The target is a lipoate--protein ligase from Thermoprotei, possibly just one domain of it.

Target sequence: MVEVEVTCRETFRSSKGKTVTVTAVIREGRVVEARLTGDFFVSDDSLFERLEATLSGRDCEGLKSLRLPRVLIGADEGEVVRALLRCLNC

Starting nanobody, the first template, numbered sequentially along the chain: QVQLVESGGGLVQAGGSLRLSCAASGRPISEYNMGWFRQAPGKERDIVAAIFASDGATYYADSVKGRFTISRDNAKNTVYLQMNSLKPEDTAVYYCNANGAYYSRDSKKRSWGQGTQVTVSS

Computed backbone of the complex, before any changes:
């Protein structure tokens, strides 16, 4: 049996008018991998990598309870979480 | 790939003004989101201001809003930080930063200048 992986790509305009894309690999109601790209400034590259890593392995409730470091300028981490919740249909 | 050189730092009395310049070479600054960071003794490097390539929108840290202004001159390939109403707490080494205009973890287009010292005395 092959487990179904779905790639979700959510492109949105942030509250600051910047284009942001979240690309997520979804399997069995969980984010296996998330990548953020777009027109945003990053205050700390290491914290950005930790932000992406923290999103991995999460289901809907895991995403809703996350507290993320503030590292994005031009977008915020709450907008990213909401995009992932759309990917999971929750 | 882009090289950045800061200038304009110095010693200034509280309430005074300074203008920092960041001269870029190698690539046009229009390709980058540009920022100013600062690092005080014993503290981590913190973002001060940023200006976006796409639309010229600006960001400021709360501690400097209303006092500092970031700007860019693409023809001179230079970014500026106008610092007014300076306080002793603004004392730090100031660094210019170029960050690729479309960010991803795989992009290694972030570049830093060597820094310029700003000292604000009471």
């Amino acid at each position: 049996m092959v487990e179904v992986e779905v790639t979700c790509r959510e492109t949105f305009r942030s509250s600051k008018g910047k284009t942001v894309t979240v690309t997520a690999v979804i399997r069995e109601g969980r984010v296996v991998e998330a990548r953020l790209t777009g027109d945003f400034f990053v205050s700390d590259d290491s914290l950005f990598e930790r932000l992406e890593a923290t999103l991995s392995g999460r289901d809907c409730e895991g995403l809703k309870s996350l507290r993320l470091p503030r590292v994005l300028i031009g977008a915020d981490e709450g907008e990213v979480v909401r995009a992932l919740l759309r990917c999971l249909n929750c | 790939q882009v090289q950045l050189v800061e200038s304009g730092g110095g010693l200034v009395q509280a309430g005074g003004s300074l203008r920092l310049s960041c001269a870029a070479s190698g690539r046009p600054i229009s390709e980058y989101n540009m920022g100013w960071f600062r690092q005080a003794p014993g503290k981590e490097r913190d973002i001060v201001a940023a200006i976006f390539a796409s639309d010229g929108a600006t960001y400021y840290a709360d501690s400097v809003k209303g006092r500092f202004t970031i700007s860019r001159d693409n023809a001179k390939n230079t970014v500026y930080l106008q610092m007014n109403s300076l306080k002793p707490e603004d004392t730090a080494v100031y660094y210019c930063n170029a960050n690729g205009a479309y960010y991803s973890r795989d992009s290694k287009k972030r570049s830093w200048g060597q820094g310029t010292q700003v000292t604000v005395s009471s």

Every structure and every outcome below is a computer prediction; nothing here has been measured in a laboratory.

Problem: Two mutations are made together in CDR3 of the binder: tyrosine 102 to arginine and arginine 105 to leucine. What's the verdict on the pair?

Solution: Unfavourable, with weaker predicted binding, so the template stays as it is. In the template, Tyr102 rests against the target's Gly38, and Arg105 forms a salt bridge with the target's Glu52 while also touching Arg35 and Phe48. The new Arg102 makes no lasting contact. Leu105 lies against Phe40 and Phe48, but a neutral side chain cannot keep a salt bridge. The neighbouring binder residue Tyr103 also loses its backbone hydrogen bond with Gly38. Losing these polar links probably contributes, though the pair can't be separated.

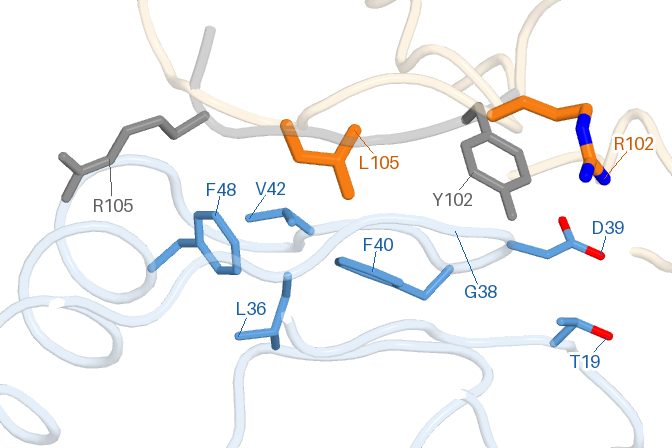
The mutations Y102R and R105L, with the old side chains in gray, the new ones in orange and the target's residues, including Gly38, Phe40 and Phe48, in blue. Each close-up shows one of several predicted models, with close polar atoms joined by dashes; only those that persist from model to model count as bonds in the text.

Problem: Alanine 57 to aspartate, in CDR2, is combined with asparagine 99 to valine, in CDR3. Does this double mutation weaken binding?

Solution: No, it is predicted to strengthen it, and the double mutant becomes the new template. Ala57 hardly reaches the target, whereas Asp57 forms a salt bridge with the target's Lys18. At 99, asparagine touches Phe41 and hydrogen-bonds to the backbone of Val42; valine keeps only the contact with Phe41. The new pairing of opposite charges is a likely source of the gain, but valine's share is unknown.

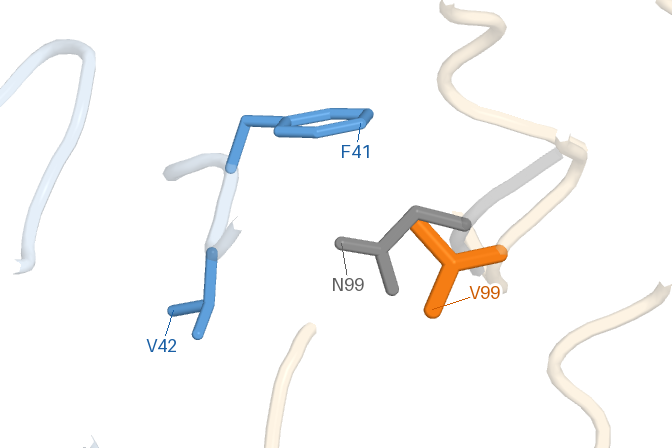
The mutation N99V, beside the target's Phe41 and Val42.

Problem: Phenylalanine 52 to asparagine, in CDR2, is paired with serine 104 to glycine, in CDR3. Describe the change in predicted affinity resulting from this pair.

Solution: Predicted affinity falls, and by a large margin, so the template is kept. Phe52 sits among five target residues: Lys18, Asp39, Phe40, Phe41 and Ile73. Asn52 touches only Phe41 and gains a hydrogen bond to the backbone of Asp39. Ser104 rests on Thr37, and glycine has no side chain with which to do so. Two binder framework residues, Phe37 and Ile47, also let go of Phe41. A small polar side chain probably can't fill the space of a large aromatic one here, although the glycine may add to the damage.

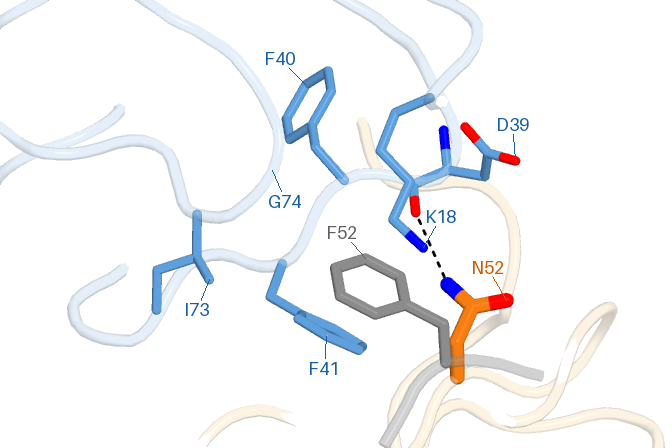
The mutation F52N, among the target's Lys18, Asp39, Phe40, Phe41 and Ile73.

Problem: In the template, aspartate 57 to alanine, in CDR2, is joined by glycine 100 to serine, in CDR3. Does this variant represent an improvement in binding to the target?

Solution: No; predicted binding is neither better nor worse, and the template doesn't change. Asp57 gives up its salt bridge with the target's Lys18, and alanine offers almost nothing in return. Residue 100 has no steady contact with the target as glycine or as serine. Meanwhile the binder's Ser54 picks up a hydrogen bond to Lys18, which may offset part of the loss.

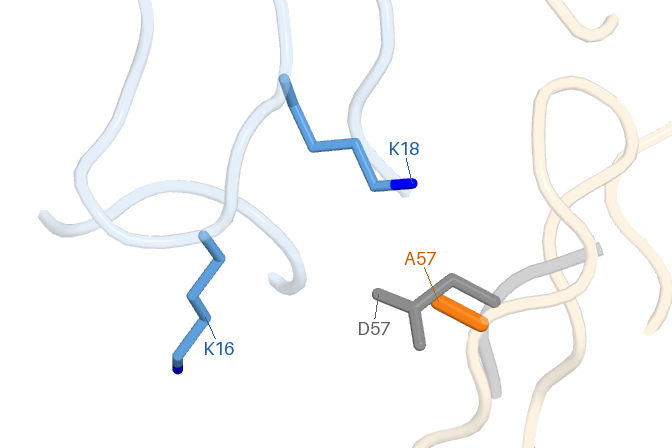
The mutation D57A, near the target's Lys16 and Lys18.

Problem: Near the end of CDR3, arginine 110 becomes lysine, a single mutation that preserves the positive charge. Does it improve binding to the target?

Solution: No, it is predicted to make binding worse, and the template holds. Arg110 has a salt bridge with the target's Asp45 and a hydrogen bond to the backbone of Val42. Lys110 keeps the salt bridge but loses the hydrogen bond. Charge alone therefore seems not to be enough; arginine's additional hydrogen-bonding capacity probably matters in this template.

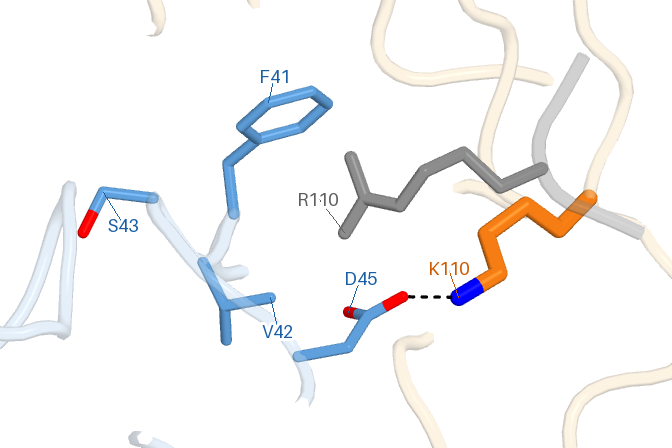
The mutation R110K, beside the target's Val42 and Asp45.

Problem: Aspartate 57 to tryptophan, in CDR2, comes with serine 104 to aspartate, in CDR3. Rate the pair as a modification to the binder's binding.

Solution: Beneficial, most likely, according to the prediction, and this variant becomes the new template. Asp57 has one salt bridge, with the target's Lys18. Trp57 trades it for contacts with Lys16, Lys18, Ile73 and Gly74. Residue 104 touches Thr37 both before and after. The broad surface of tryptophan is a plausible reason for the gain, though the aspartate at 104 could also contribute.

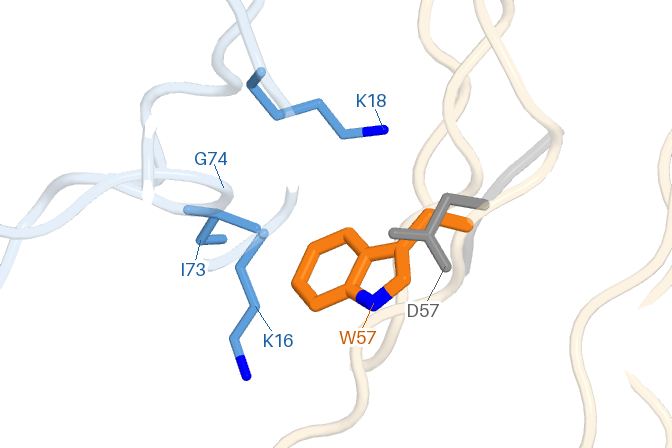
The mutation D57W, against the target's Lys16, Lys18, Ile73 and Gly74.

Problem: Two CDR2 positions change at once: serine 54 to tyrosine and tryptophan 57 to alanine. What's the verdict?

Solution: Neutral. Predicted binding is unchanged, and the template remains. Ser54 has a hydrogen bond to the target's Asp39; Tyr54 rests against that same residue instead. Ala57 gives up nearly everything Trp57 touches, keeping only a faint contact with Lys18. The larger side chain at 54 may compensate for the smaller one at 57, but the pair doesn't show this directly.

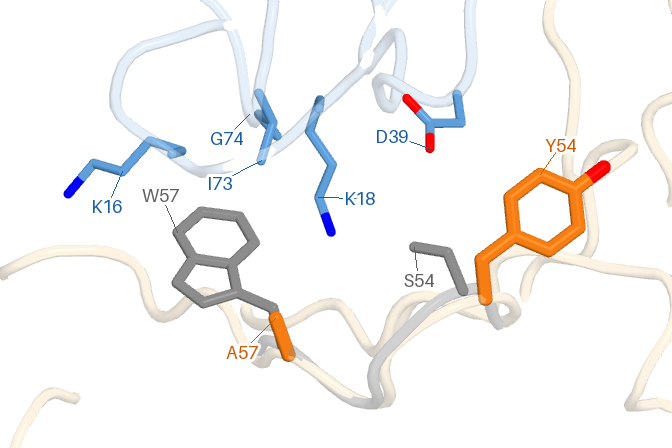
The mutations S54Y and W57A, near the target's Lys16, Lys18, Asp39, Ile73 and Gly74.

Problem: Phenylalanine 52, in CDR2, becomes glutamine, with nothing else altered. Does this mutation weaken binding?

Solution: Yes, it does, and the predicted loss is large; the template stands. Gln52 gains hydrogen bonds to the target's Lys18 and to the backbone of Asp39, and it still touches Lys18 and Phe41. It loses phenylalanine's contacts with Phe40 and Ile73, while the binder's Phe37 and Ile47 both come away from Phe41. New polar bonds apparently don't repay the loss of a greasy aromatic ring in this largely hydrophobic spot.

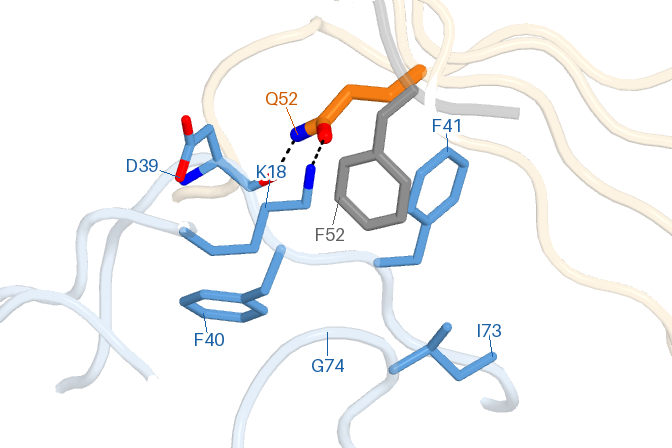
The mutation F52Q, among the target's Lys18, Asp39, Phe40, Phe41 and Ile73.

Problem: Tyrosine 102 to arginine, in CDR3, is now made alone in the current template. Describe the change in predicted affinity resulting from it.

Solution: Predicted affinity falls, so the template is retained. Here Tyr102 touches the target's Thr37 and Gly38 and hydrogen-bonds to Thr37. Arg102 keeps only the contact with Gly38. New hydrogen bonds from the binder's Asn33 to Asp39 and Ser54 to Lys18 don't rescue it. A flexible, charged chain is probably a poor stand-in for a neutral aromatic ring at this position.

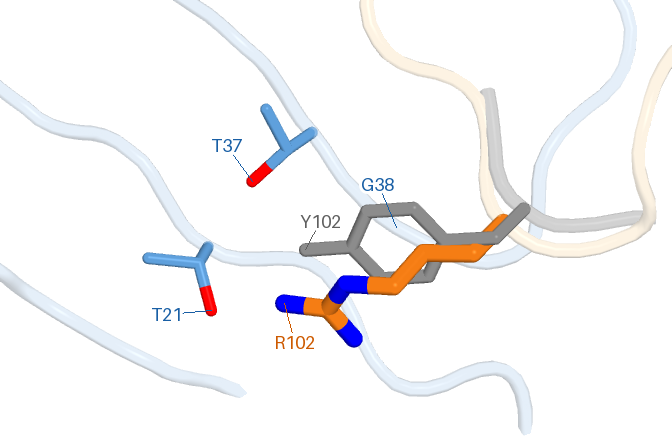
The mutation Y102R, near the target's Thr37 and Gly38.

Problem: Threonine 58, in CDR2, becomes alanine. Does the variant represent an improvement in binding to the target?

Solution: No; predicted binding is neither better nor worse, and the template is unchanged. Neither threonine nor alanine makes steady contact with the target here, so there is little to lose. Ser54 gains a hydrogen bond to the target's Lys18, without a visible benefit in the prediction.

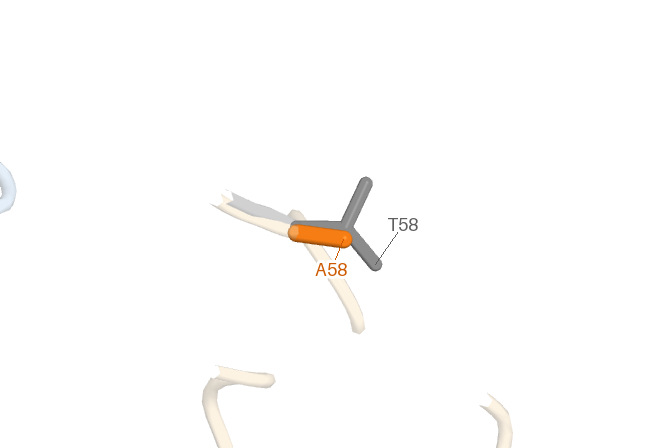
The mutation T58A, with no target residue close enough to be drawn.

Problem: Tryptophan 57 to alanine, in CDR2, is combined with tyrosine 102 to arginine, in CDR3. Does this double mutation improve binding to the target?

Solution: No, it is predicted to make binding much worse, and the template stays. Ala57 loses the tryptophan's contacts with the target's Lys16, Ile73 and Gly74 and barely reaches Lys18. Arg102 keeps a hydrogen bond to Thr37 and touches Gly38, but no longer lies against Thr37. The drop is larger than for arginine 102 alone, which suggests that losing the tryptophan adds to the harm in this setting.

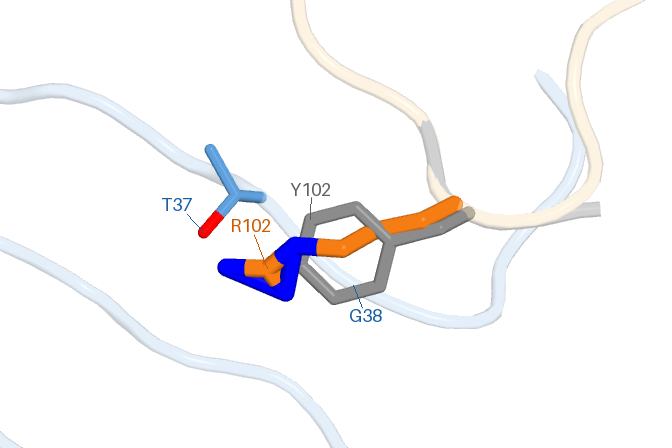
The mutation Y102R in the double mutant, beside the target's Thr37 and Gly38.

Problem: Tyrosine 102, in CDR3, is cut down to serine. Rate this mutation as a modification to the binder's binding.

Solution: Harmful, most likely, by the prediction, so the template carries on. Tyrosine's hydrogen bond to the target's Thr37 disappears, as does its contact with that residue, and serine only grazes Gly38. Again Asn33 and Ser54 gain hydrogen bonds, to Asp39 and Lys18, without making up the difference. Serine is probably just too small to cover this patch.

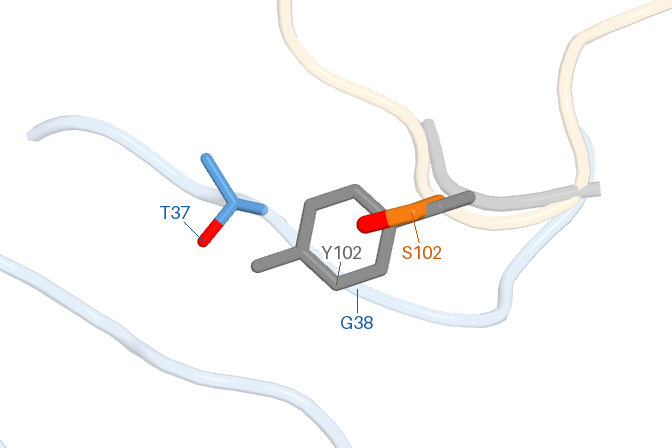
The mutation Y102S, near the target's Thr37 and Gly38.

Problem: Asparagine 33 to histidine, in CDR1, is made with arginine 110 to tryptophan, in CDR3. What's the verdict on the pair?

Solution: Unfavourable, with weaker predicted binding; the template remains. His33 keeps the contact with the target's Phe41 and adds a hydrogen bond to Asp39. Trp110 lies against Val42 and Asp45, but gives up arginine's salt bridge with Asp45 and its hydrogen bond to the backbone of Val42. An uncharged ring can't replace that salt bridge, a likely cost, though histidine's effect isn't isolated.

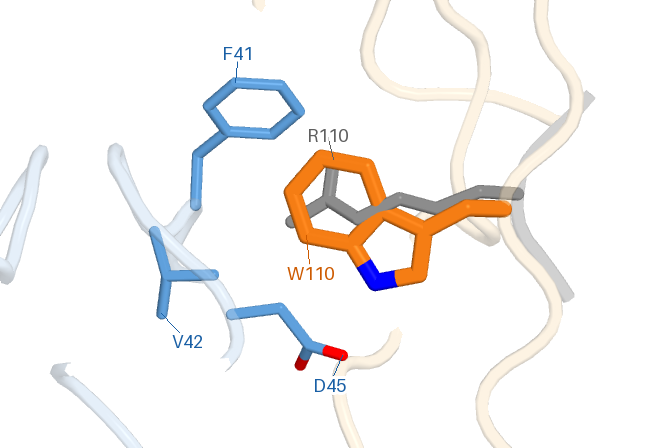
The mutation R110W, beside the target's Phe41, Val42 and Asp45.

Problem: Valine 99, in CDR3, becomes glutamine. Does this single mutation weaken binding?

Solution: No, it is predicted to strengthen it, and the glutamine variant becomes the new template. Val99 touches only the target's Phe41. Gln99 touches Phe41 and Val42 and hydrogen-bonds to the backbone of Val42. Arg110 loses its own hydrogen bond to that backbone, yet the balance is favourable. Glutamine is probably helped by being long enough to make contact and polar enough to hydrogen-bond.

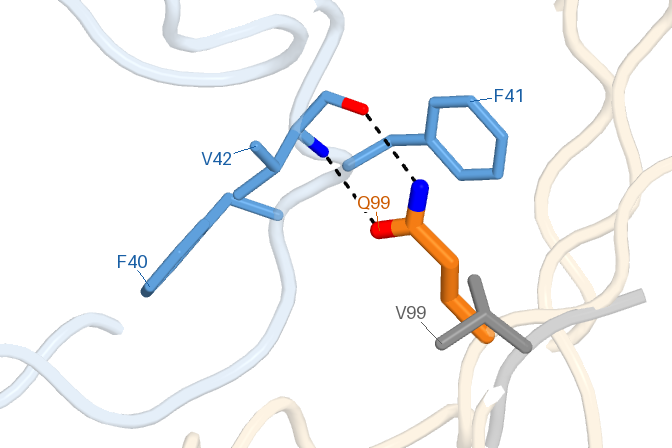
The mutation V99Q, with the target's Phe40, Phe41 and Val42.

Problem: Two CDR3 mutations arrive together: tyrosine 102 to glutamine and aspartate 104 to serine. Describe the change in predicted affinity resulting from them.

Solution: Predicted affinity holds steady, and the template is kept. Gln102 still touches the target's Gly38 but loses both of tyrosine's links to Thr37. Ser104 only brushes Thr37, where Asp104 rests against it. These losses would suggest a decline, so the contacts don't explain the tie.

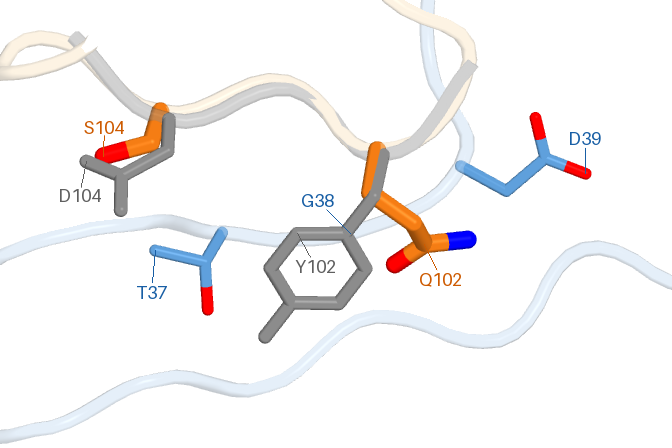
The mutations Y102Q and D104S, near the target's Thr37, Gly38 and Asp39.

Problem: Aspartate 106, in CDR3, is lengthened to glutamate. Does the variant represent an improvement in binding to the target?

Solution: No; predicted binding is neither better nor worse, and the template stays put. Both acids form a salt bridge with the target's Arg35, and glutamate also lies against it. Keeping the negative charge opposite the arginine probably explains why so little changes.

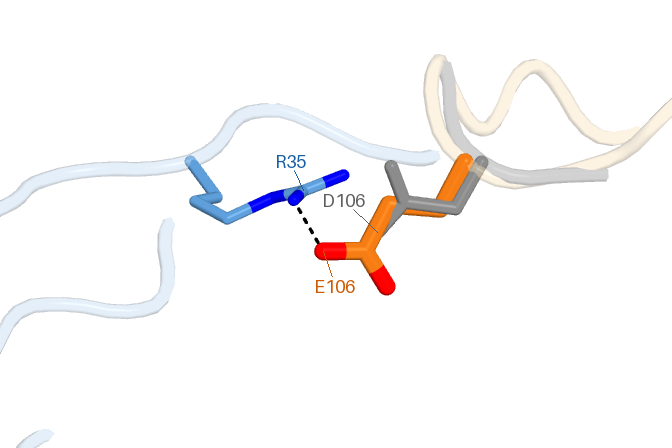
The mutation D106E, facing the target's Arg35.

Problem: Tryptophan 57 to aspartate, in CDR2, is paired with glutamine 99 to glutamate, in CDR3. Does the pair improve binding to the target?

Solution: No, it is predicted to make binding worse, so the template survives. Asp57 has a salt bridge with the target's Lys18 but not tryptophan's wider contacts with Lys16, Ile73 and Gly74. Glu99 keeps glutamine's contacts, yet its negative charge now sits near that of Asp45. That repulsion and the lost tryptophan surface are both plausible causes, and the pair can't say which dominates.

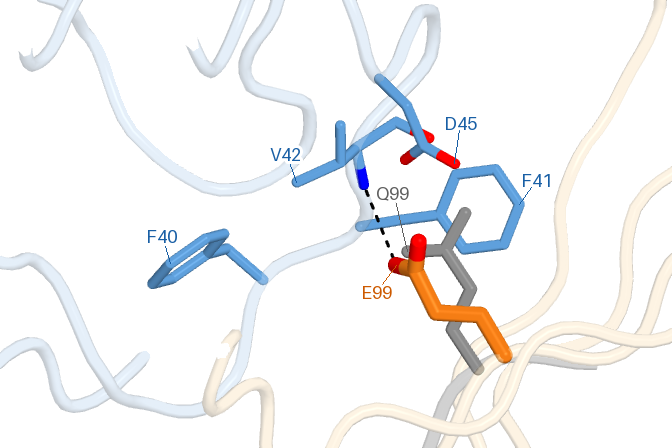
The mutation Q99E, near the target's Phe41, Val42 and Asp45.

Problem: Tyrosine 102, in CDR3, becomes tryptophan, one aromatic side chain for another. Rate this mutation as a modification to the binder's binding.

Solution: Neutral, most likely, by the prediction, and the template is not replaced. Trp102 still touches the target's Thr37 and Gly38 and adds Thr19, but the hydrogen bond to Thr37 is gone, along with Asn33's bond to Asp39. The extra aromatic surface may roughly offset those losses.

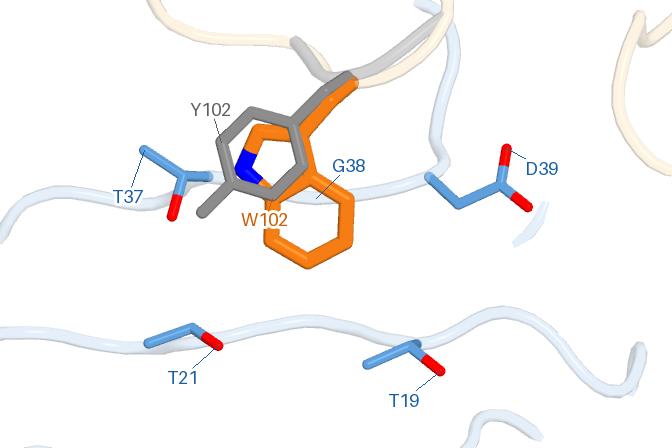
The mutation Y102W, beside the target's Thr19, Thr37 and Gly38.

The best design overall is therefore the template carrying Trp57, Gln99 and Asp104, which is predicted to bind far better than the starting nanobody.

Final sequence: QVQLVESGGGLVQAGGSLRLSCAASGRPISEYNMGWFRQAPGKERDIVAAIFASDGWTYYADSVKGRFTISRDNAKNTVYLQMNSLKPEDTAVYYCNAQGAYYDRDSKKRSWGQGTQVTVSS

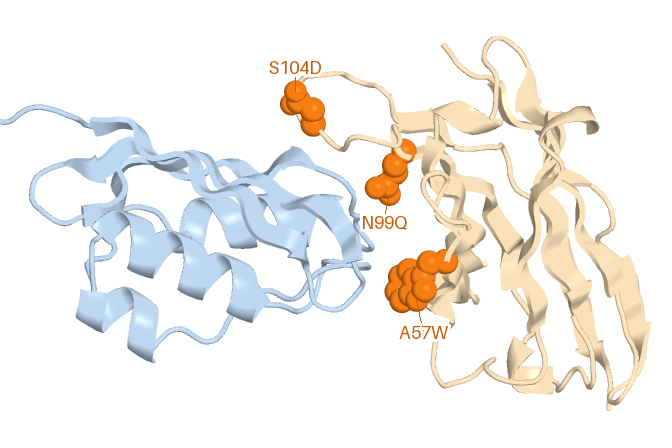
The whole final complex, with the target in pale blue, the binder in pale orange and the side chains that differ from the start as orange spheres.

What does this target want from a binder? The predictions most clearly favor a large hydrophobic aromatic at 52, set among the target's Phe40, Phe41, Ile73, Lys18 and Asp39. Both polar replacements there cost a great deal, one of them on its own. At 99 they favor a neutral polar chain long enough to touch Phe41 and Val42 and hydrogen-bond to the backbone of Val42. Glutamine beats valine in a direct comparison, while glutamate did poorly only alongside a second mutation.

At 102, tyrosine or tryptophan suits the surface around Thr37 and Gly38. Arginine and serine are each predicted to be worse alone, but glutamine held level when paired with serine 104, so an aromatic isn't strictly required. At 57, tryptophan reaches across Lys16, Lys18, Ile73 and Gly74 and looks favorable, though every test there came with another mutation and one swap to alanine cost nothing. An acid at 106 suits Arg35, and aspartate and glutamate serve equally well.

Arginine is the safer choice at 110: lysine was worse alone and tryptophan worse in a pair. Both were tried before glutamine 99 arrived, however, and Arg110 has no listed contact in the final model. Position 58 tolerates alanine and leaves room for other needs. Above all, the predictions advise against trading the aromatic at 52 for polar bonds, shrinking 102 to serine or giving it a positive charge, and, more tentatively, placing a negative charge at 99 near Asp45.